Mutations at the interface of a nanobody and a YolD-like protein

The target was a YolD-like family protein from Paenibacillus macquariensis: MNAVPKPSGKKSTVSRPKRDDFELEELAEKIGEAKESSKRLRFVVWRNNDLIEGIVTELEPATQRVHIQTRDNGLLKILFIDILRADNIE

The starting binder was a 125-residue nanobody: QVQLQESGGGLVQAGGSLRLSCAASGGDFSKLTMGWFRQAPGKEREFVAASGRTGLVTYYADSVRGRFTISRDNAKNTVYLEMNSLKPEDTAVYYCAAARGRSSPDFSPGTVDFWGQGTQVTVSS

Predicted complex (target, then binder):
Amino acid sequence: MNAVPKPSGKKSTVSRPKRDDFELEELAEKIGEAKESSKRLRFVVWRNNDLIEGIVTELEPATQRVHIQTRDNGLLKILFIDILRADNIE
Amino acid sequence: QVQLQESGGGLVQAGGSLRLSCAASGGDFSKLTMGWFRQAPGKEREFVAASGRTGLVTYYADSVRGRFTISRDNAKNTVYLEMNSLKPEDTAVYYCAAARGRSSPDFSPGTVDFWGQGTQVTVSS
């Protein structure tokens, strides 16, 4: 058998994965705790192929944005709903 | 011991707007789920809105969704309720509420740890 290459062609559009209120609240709590402790996290962000690593510096409830200070890309302001996962870095 | 003090209530005509404030003292505001309840004469106290401890997740009663906005300013230990497009049925005493621990979509009078004294909102037709 030969290796099958990925299909060529246009990348399909996908919706943001749905999460219920409990899943979103758990994510929010983890981000809040990481901000309080200045712990670096690794973020998976919807429609961003690169992992984002950084320290949460601010939560902006009025705009629902999380501020993440990264080493390479400066300060990022990312919509909370677009954050799919946040993992500890160890 | 957490103490809550509401302000901003008053008389307003239907279609108008009001902004309620609730200042918290005596505890760590960043550890509190904050919210608003209301009680009209002869009715039970009912949920209006809540903000999780981070402010990133908020909840609204269906009757106010799209018209009311809850927000919080942890630096000022204050939660707000911006009320727009007010209707006579919004007339009630509005209570600030706080609960320790994680936010919950089931924020109810039985889960509230601290209550404010209430502020009257009257919407005339």

The target site combined an acidic helix, running through Asp21, Glu25, Glu29 and Glu36, with a nonpolar patch formed by Ala28, Leu59, Val66 and Phe80. The nanobody's CDR2 lay across both, while CDR3 met the helix. Numbering is sequential along each chain. All structures and outcomes came from computational prediction, not from an assay.

The first trial paired the binder mutations p.Leu56Gln and p.Tyr59Phe. Leu56 rested on the nonpolar patch and target Gln64, and Tyr59 on target Asp21. The pair was predicted to weaken binding greatly. No reliable complex emerged, perhaps because a polar amide suited the patch poorly.

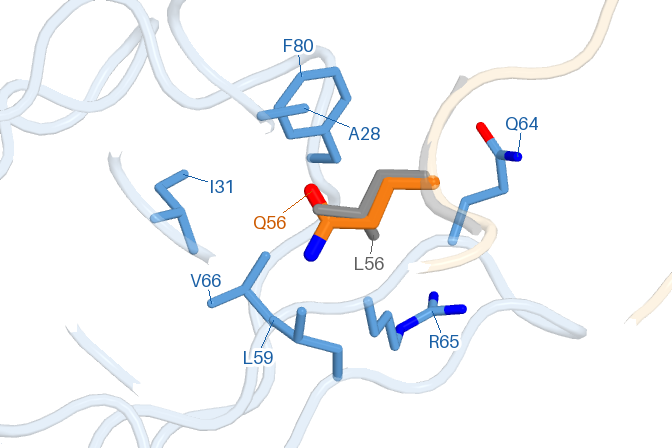
The p.Leu56Gln variant is overlaid on the parent's pose near target Ala28, Leu59 and Phe80, with the old side chain gray, the new orange and target residues blue. Throughout, dashed lines are the polar contacts of just the one model drawn; some don't hold up in repeat predictions, and the text doesn't count them.

The second trial combined p.Thr54Leu and p.Tyr59Arg, where Thr54 touched target Ala28 and Leu59, and Tyr59 touched Asp21. With both, affinity was expected to hold roughly steady. Leu54 kept the same partners and Arg59 formed a salt bridge to Asp21, a pairing that may earn little if exposed to water. Neither was retained.

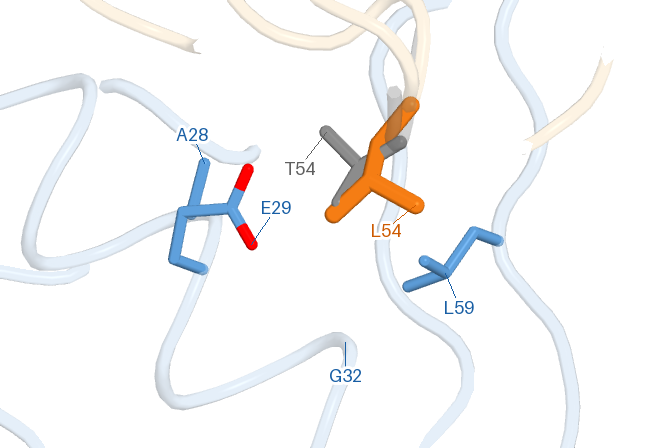
The p.Thr54Leu mutation is shown with target Ala28, Glu29, Gly32 and Leu59.

Next came p.Gly55Leu and p.Val57Tyr. Gly55 grazed target Pro61 and Gln64, while Val57 lay against Leu24 and Phe80. All told, the variant was modelled to bind far more weakly. It could not be placed with confidence, possibly because the larger side chains crowded the loop.

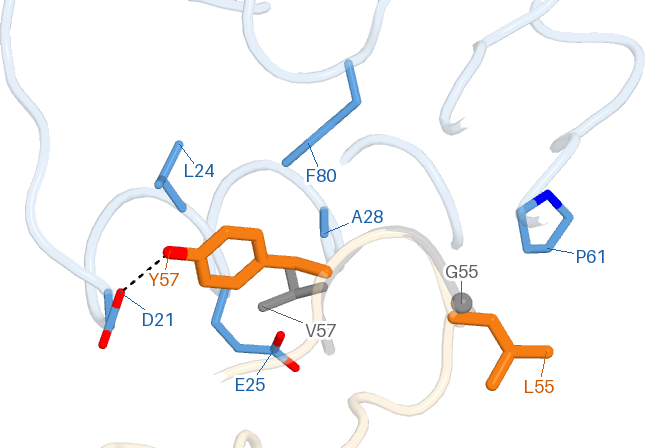
The p.Gly55Leu and p.Val57Tyr mutations appear with target Leu24, Pro61 and Phe80.

The fourth trial, p.Leu56Arg with p.Tyr59Ile, again replaced the residues on the patch and target Asp21. It made for a much worse predicted binder, with no dependable pose. Burying a charge against nonpolar groups was a plausible cost.

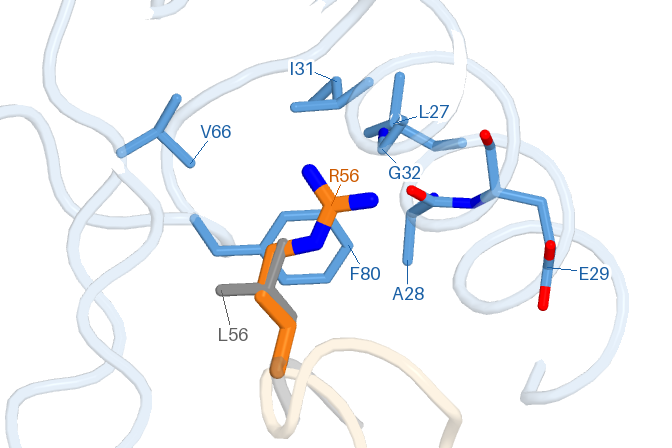
The p.Leu56Arg variant is overlaid on the parent's pose near target Ala28, Ile31, Val66 and Phe80.

In the fifth trial, p.Leu56Thr altered the patch contact and p.Thr58Glu a residue that brushed target Gln64. Afterwards the binder was expected to hold far more loosely. Its placement was uncertain; threonine may have been too short and polar to cover the patch.

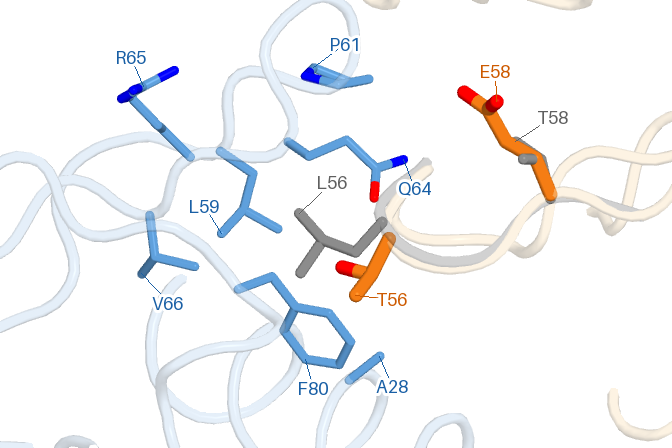
The p.Leu56Thr and p.Thr58Glu variant is overlaid on the parent's pose near target Leu59, Gln64 and Phe80.

The sixth trial applied p.Thr54Gly and p.Leu56Ile to residues that both touched target Ala28 and Leu59. The computed effect was strongly unfavorable, and no convincing complex formed. Lost packing at position 54 or isoleucine's different branching could have been responsible.

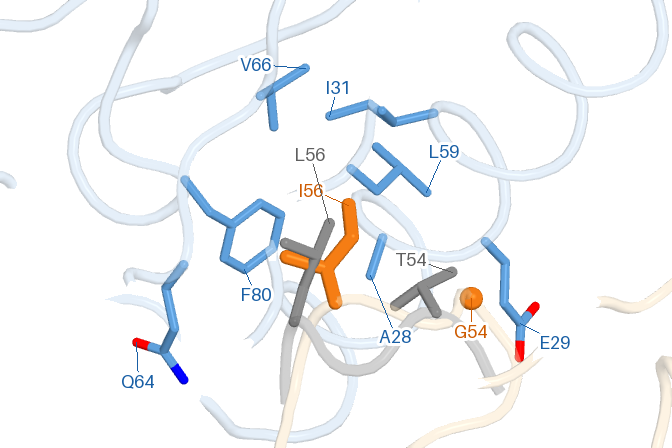
The p.Thr54Gly and p.Leu56Ile mutations appear with target Ala28, Leu59 and Val66.

The seventh trial changed the same patch-facing residues through p.Thr54Tyr and p.Leu56Tyr. These were predicted to strengthen binding, and the variant became the parent. Tyr54 additionally reached target Glu29 and Gly32 and hydrogen-bonded to Glu36. Tyr56 spread over target Leu59 to Pro61, Gln64 to Val66, and Phe80, hydrogen-bonding to the backbone of Glu60 and Arg65. Each tyrosine appeared to combine ring packing with a polar anchor.

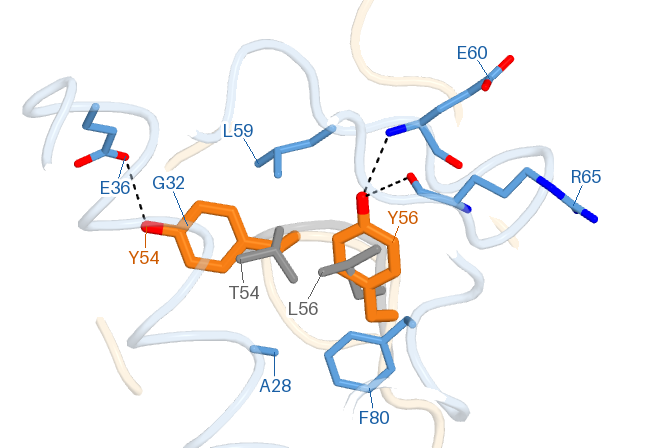
The p.Thr54Tyr and p.Leu56Tyr mutations appear with target Gly32, Glu36, Leu59, Glu60 and Arg65.

The eighth trial combined p.Arg53Lys, at a salt bridge to target Glu29, with p.Tyr56Trp, at the tyrosine on the patch. With both, affinity was expected to fall sharply. No trustworthy pose resulted, perhaps because tryptophan is bulkier and lacks the hydroxyl.

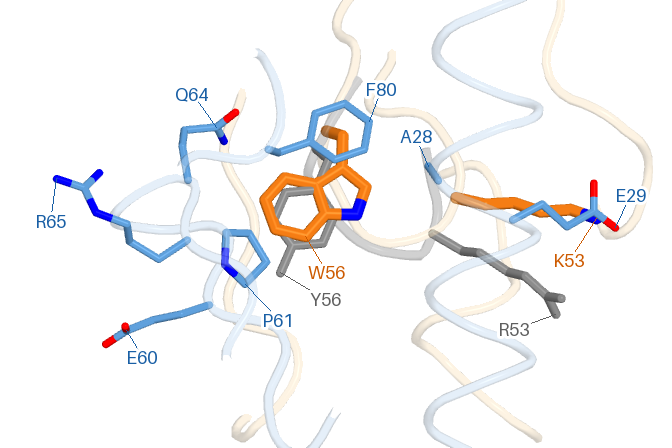
The p.Arg53Lys and p.Tyr56Trp mutations appear with target Glu29, Glu60 and Arg65.

The ninth trial restored the original patch residue through p.Tyr56Leu and added p.Pro109Ala at a CDR3 position without stable target contact. Overall, predicted binding was about the same, and the parent stayed. Leu56 resumed its earlier packing without the backbone hydrogen bonds. This suggested that Tyr54 supplied much of the seventh trial's gain, although p.Pro109Ala prevented a clean attribution.

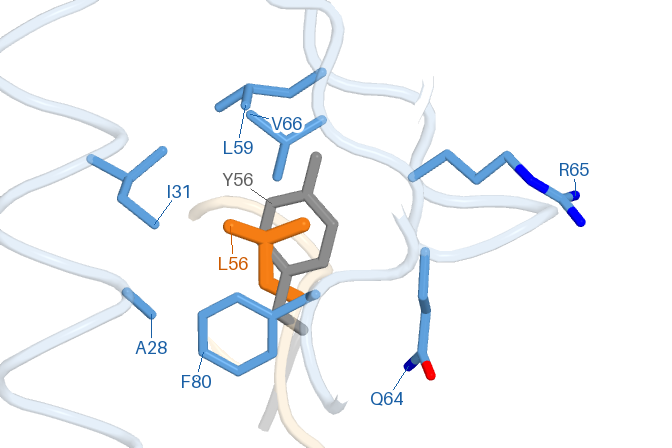
The p.Tyr56Leu mutation is shown with target Ala28, Leu59, Val66 and Phe80.

In the tenth trial, p.Lys31Pro replaced a CDR1 lysine paired with target Glu36, and p.Tyr56Ala the ring on the patch. They made for a far poorer predicted binder with no settled pose. Alanine probably left the patch uncovered, while proline removed a charge and may have distorted CDR1.

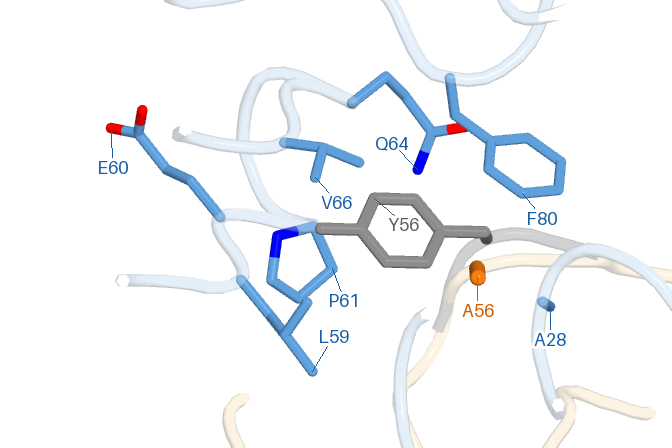
The p.Tyr56Ala variant is overlaid on the parent's pose near target Leu59, Pro61 and Phe80.

The eleventh trial introduced p.Tyr59Thr and p.Ser103Leu. Tyr59 lay on target Asp21, whereas Ser103 in CDR3 had no consistent partner in this parent. Afterwards the binder was predicted to hold much more tightly, and it became the parent. Thr59 still touched Asp21, Leu103 met target Glu25 through packing and a backbone hydrogen bond, and binder Val57 gained contact with both acids. The binder may have settled closer to the helix, though neither mutation was tested alone.

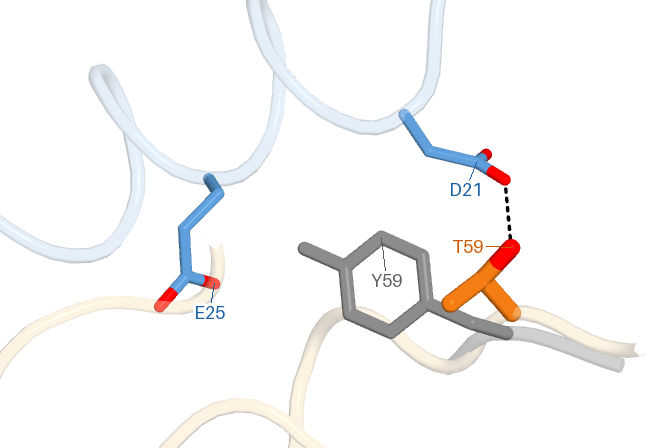
The p.Tyr59Thr mutation is shown with target Asp21 and Glu25.

The twelfth trial made p.Leu32Tyr in CDR1 and p.Phe107Leu in CDR3, both at residues without lasting target contact. The computed effect was favorable, and both were carried forward. Neither new residue engaged the target steadily. However, binder Ser30 hydrogen-bonded to target Glu36, Tyr54 packed against Glu36, and the Arg53 backbone bonded to Glu25, while some contacts with target Ala28, Gln64 and Phe80 lapsed. An indirect adjustment of the loops seemed likely.

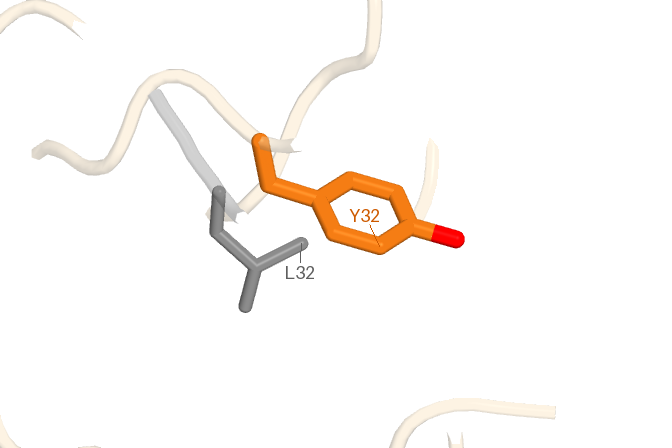
The p.Leu32Tyr mutation is shown with no target residue close enough to draw.

The thirteenth trial, p.Asp28Thr with p.Val112Phe, also changed CDR1 and CDR3 residues lacking stable target contact. It was predicted to weaken binding. The new residues found no steady partners, but the recently gained Ser30 and Arg53 hydrogen bonds disappeared and the lapsed contacts returned, suggesting that the loops had shifted back.

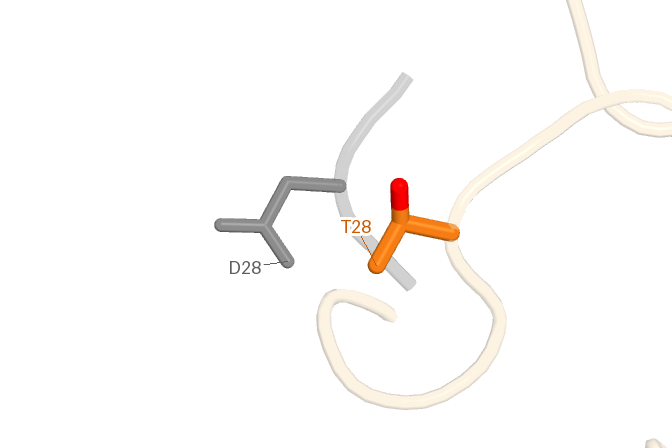
The p.Asp28Thr mutation is shown with no target residue in drawing range.

The fourteenth trial paired p.Arg53Lys with p.Thr111Asp. Arg53 now formed salt bridges to target Glu29 and Glu33, while Thr111 in CDR3 had no regular partner. With these mutations, affinity was expected to fall. Lys53 kept Glu29 but missed Glu33, and some contacts with target Glu36 were lost, despite gains that included a bridge from binder Arg102 to Glu29. Arginine's broader charged group probably spanned the glutamates better.

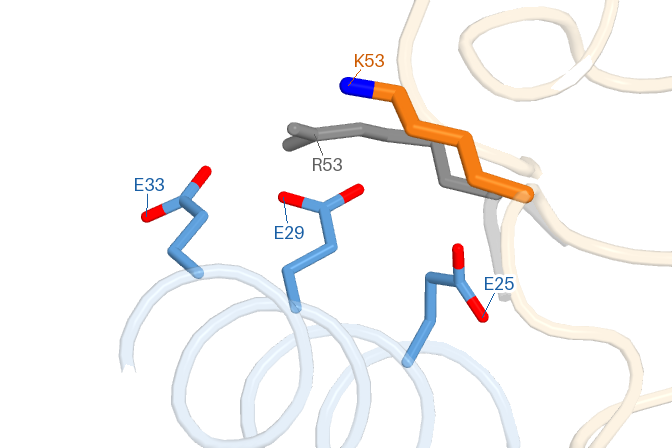
The p.Arg53Lys mutation is shown with target Glu25, Glu29 and Glu33.

The fifteenth trial combined p.Ser104Gly with p.Thr111Asp, both at CDR3 residues without persistent target contact. All told, the variant was modelled to bind much as before and was not kept. Only a contact between binder Val57 and target Phe80 was added. The apparent tolerance of Asp111 pointed to Lys53 as the likelier cause of the preceding loss.

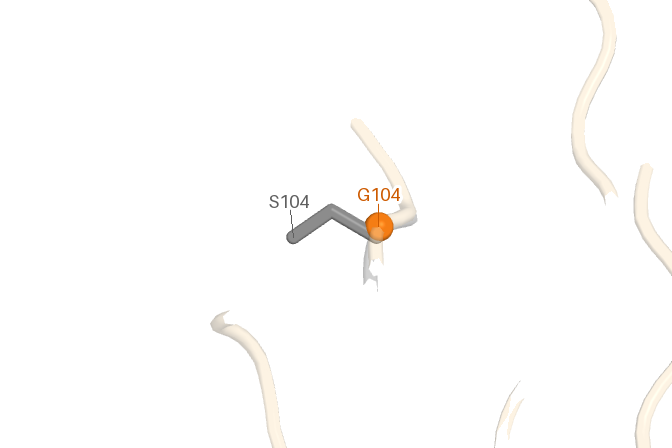
The p.Ser104Gly mutation is shown with no target residue near enough to include.

The sixteenth trial joined p.Tyr56Trp with p.Thr58Phe. Tyr56 covered the patch and hydrogen-bonded to target Glu60, Gln64 and Arg65, whereas Thr58 had no stable contact. The pair made for a much worse predicted binder. Trp56 reached target Ile31 but lost those bonds, Phe58 only skimmed Asp21 and Gln64, and the bonds from binder Ser30 and Tyr54 to Glu36 vanished. The larger ring may have displaced its neighbours.

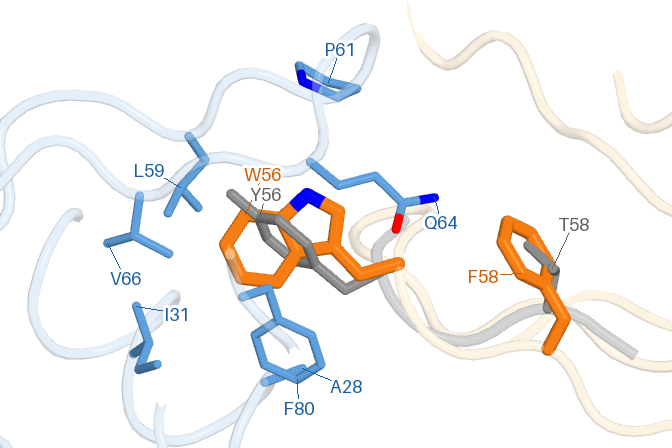
The p.Tyr56Trp and p.Thr58Phe mutations appear with target Ile31, Leu59, Gln64 and Phe80.

The best design came from the twelfth trial and was predicted to bind far better than the start, with a confidently modelled interface. It carried p.Leu32Tyr, p.Thr54Tyr, p.Leu56Tyr, p.Tyr59Thr, p.Ser103Leu and p.Phe107Leu.

Its sequence was: QVQLQESGGGLVQAGGSLRLSCAASGGDFSKYTMGWFRQAPGKEREFVAASGRYGYVTTYADSVRGRFTISRDNAKNTVYLEMNSLKPEDTAVYYCAAARGRLSPDLSPGTVDFWGQGTQVTVSS

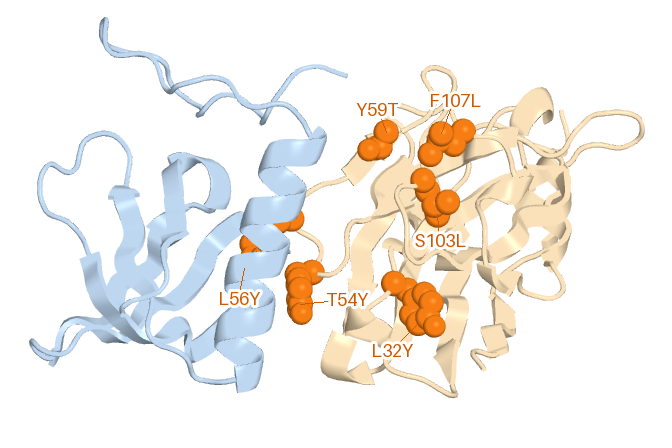
The final complex is shown with the target pale blue, the binder pale orange and side chains differing from the start as orange spheres.

The predictions favored an interface carried by CDR2: arginine at binder position 53 to bridge target Glu29 and Glu33, tyrosine at 54 to lie along the helix and share Glu36 with binder Ser30, tyrosine or leucine at 56 on the nonpolar patch, and a compact valine at 57 against target Asp21, Leu24 and Glu25. They also favored Thr59 with Leu103, and Tyr32 with Leu107, each supported only as a pair. They argued against lysine at 53, added bulk at 55 and 57 together, and Thr28 with Phe112. Position 56 appeared especially selective for shape as well as chemistry: every variant with glutamine, arginine, threonine, isoleucine, alanine or tryptophan there was predicted to bind far more weakly, although each also carried a second mutation.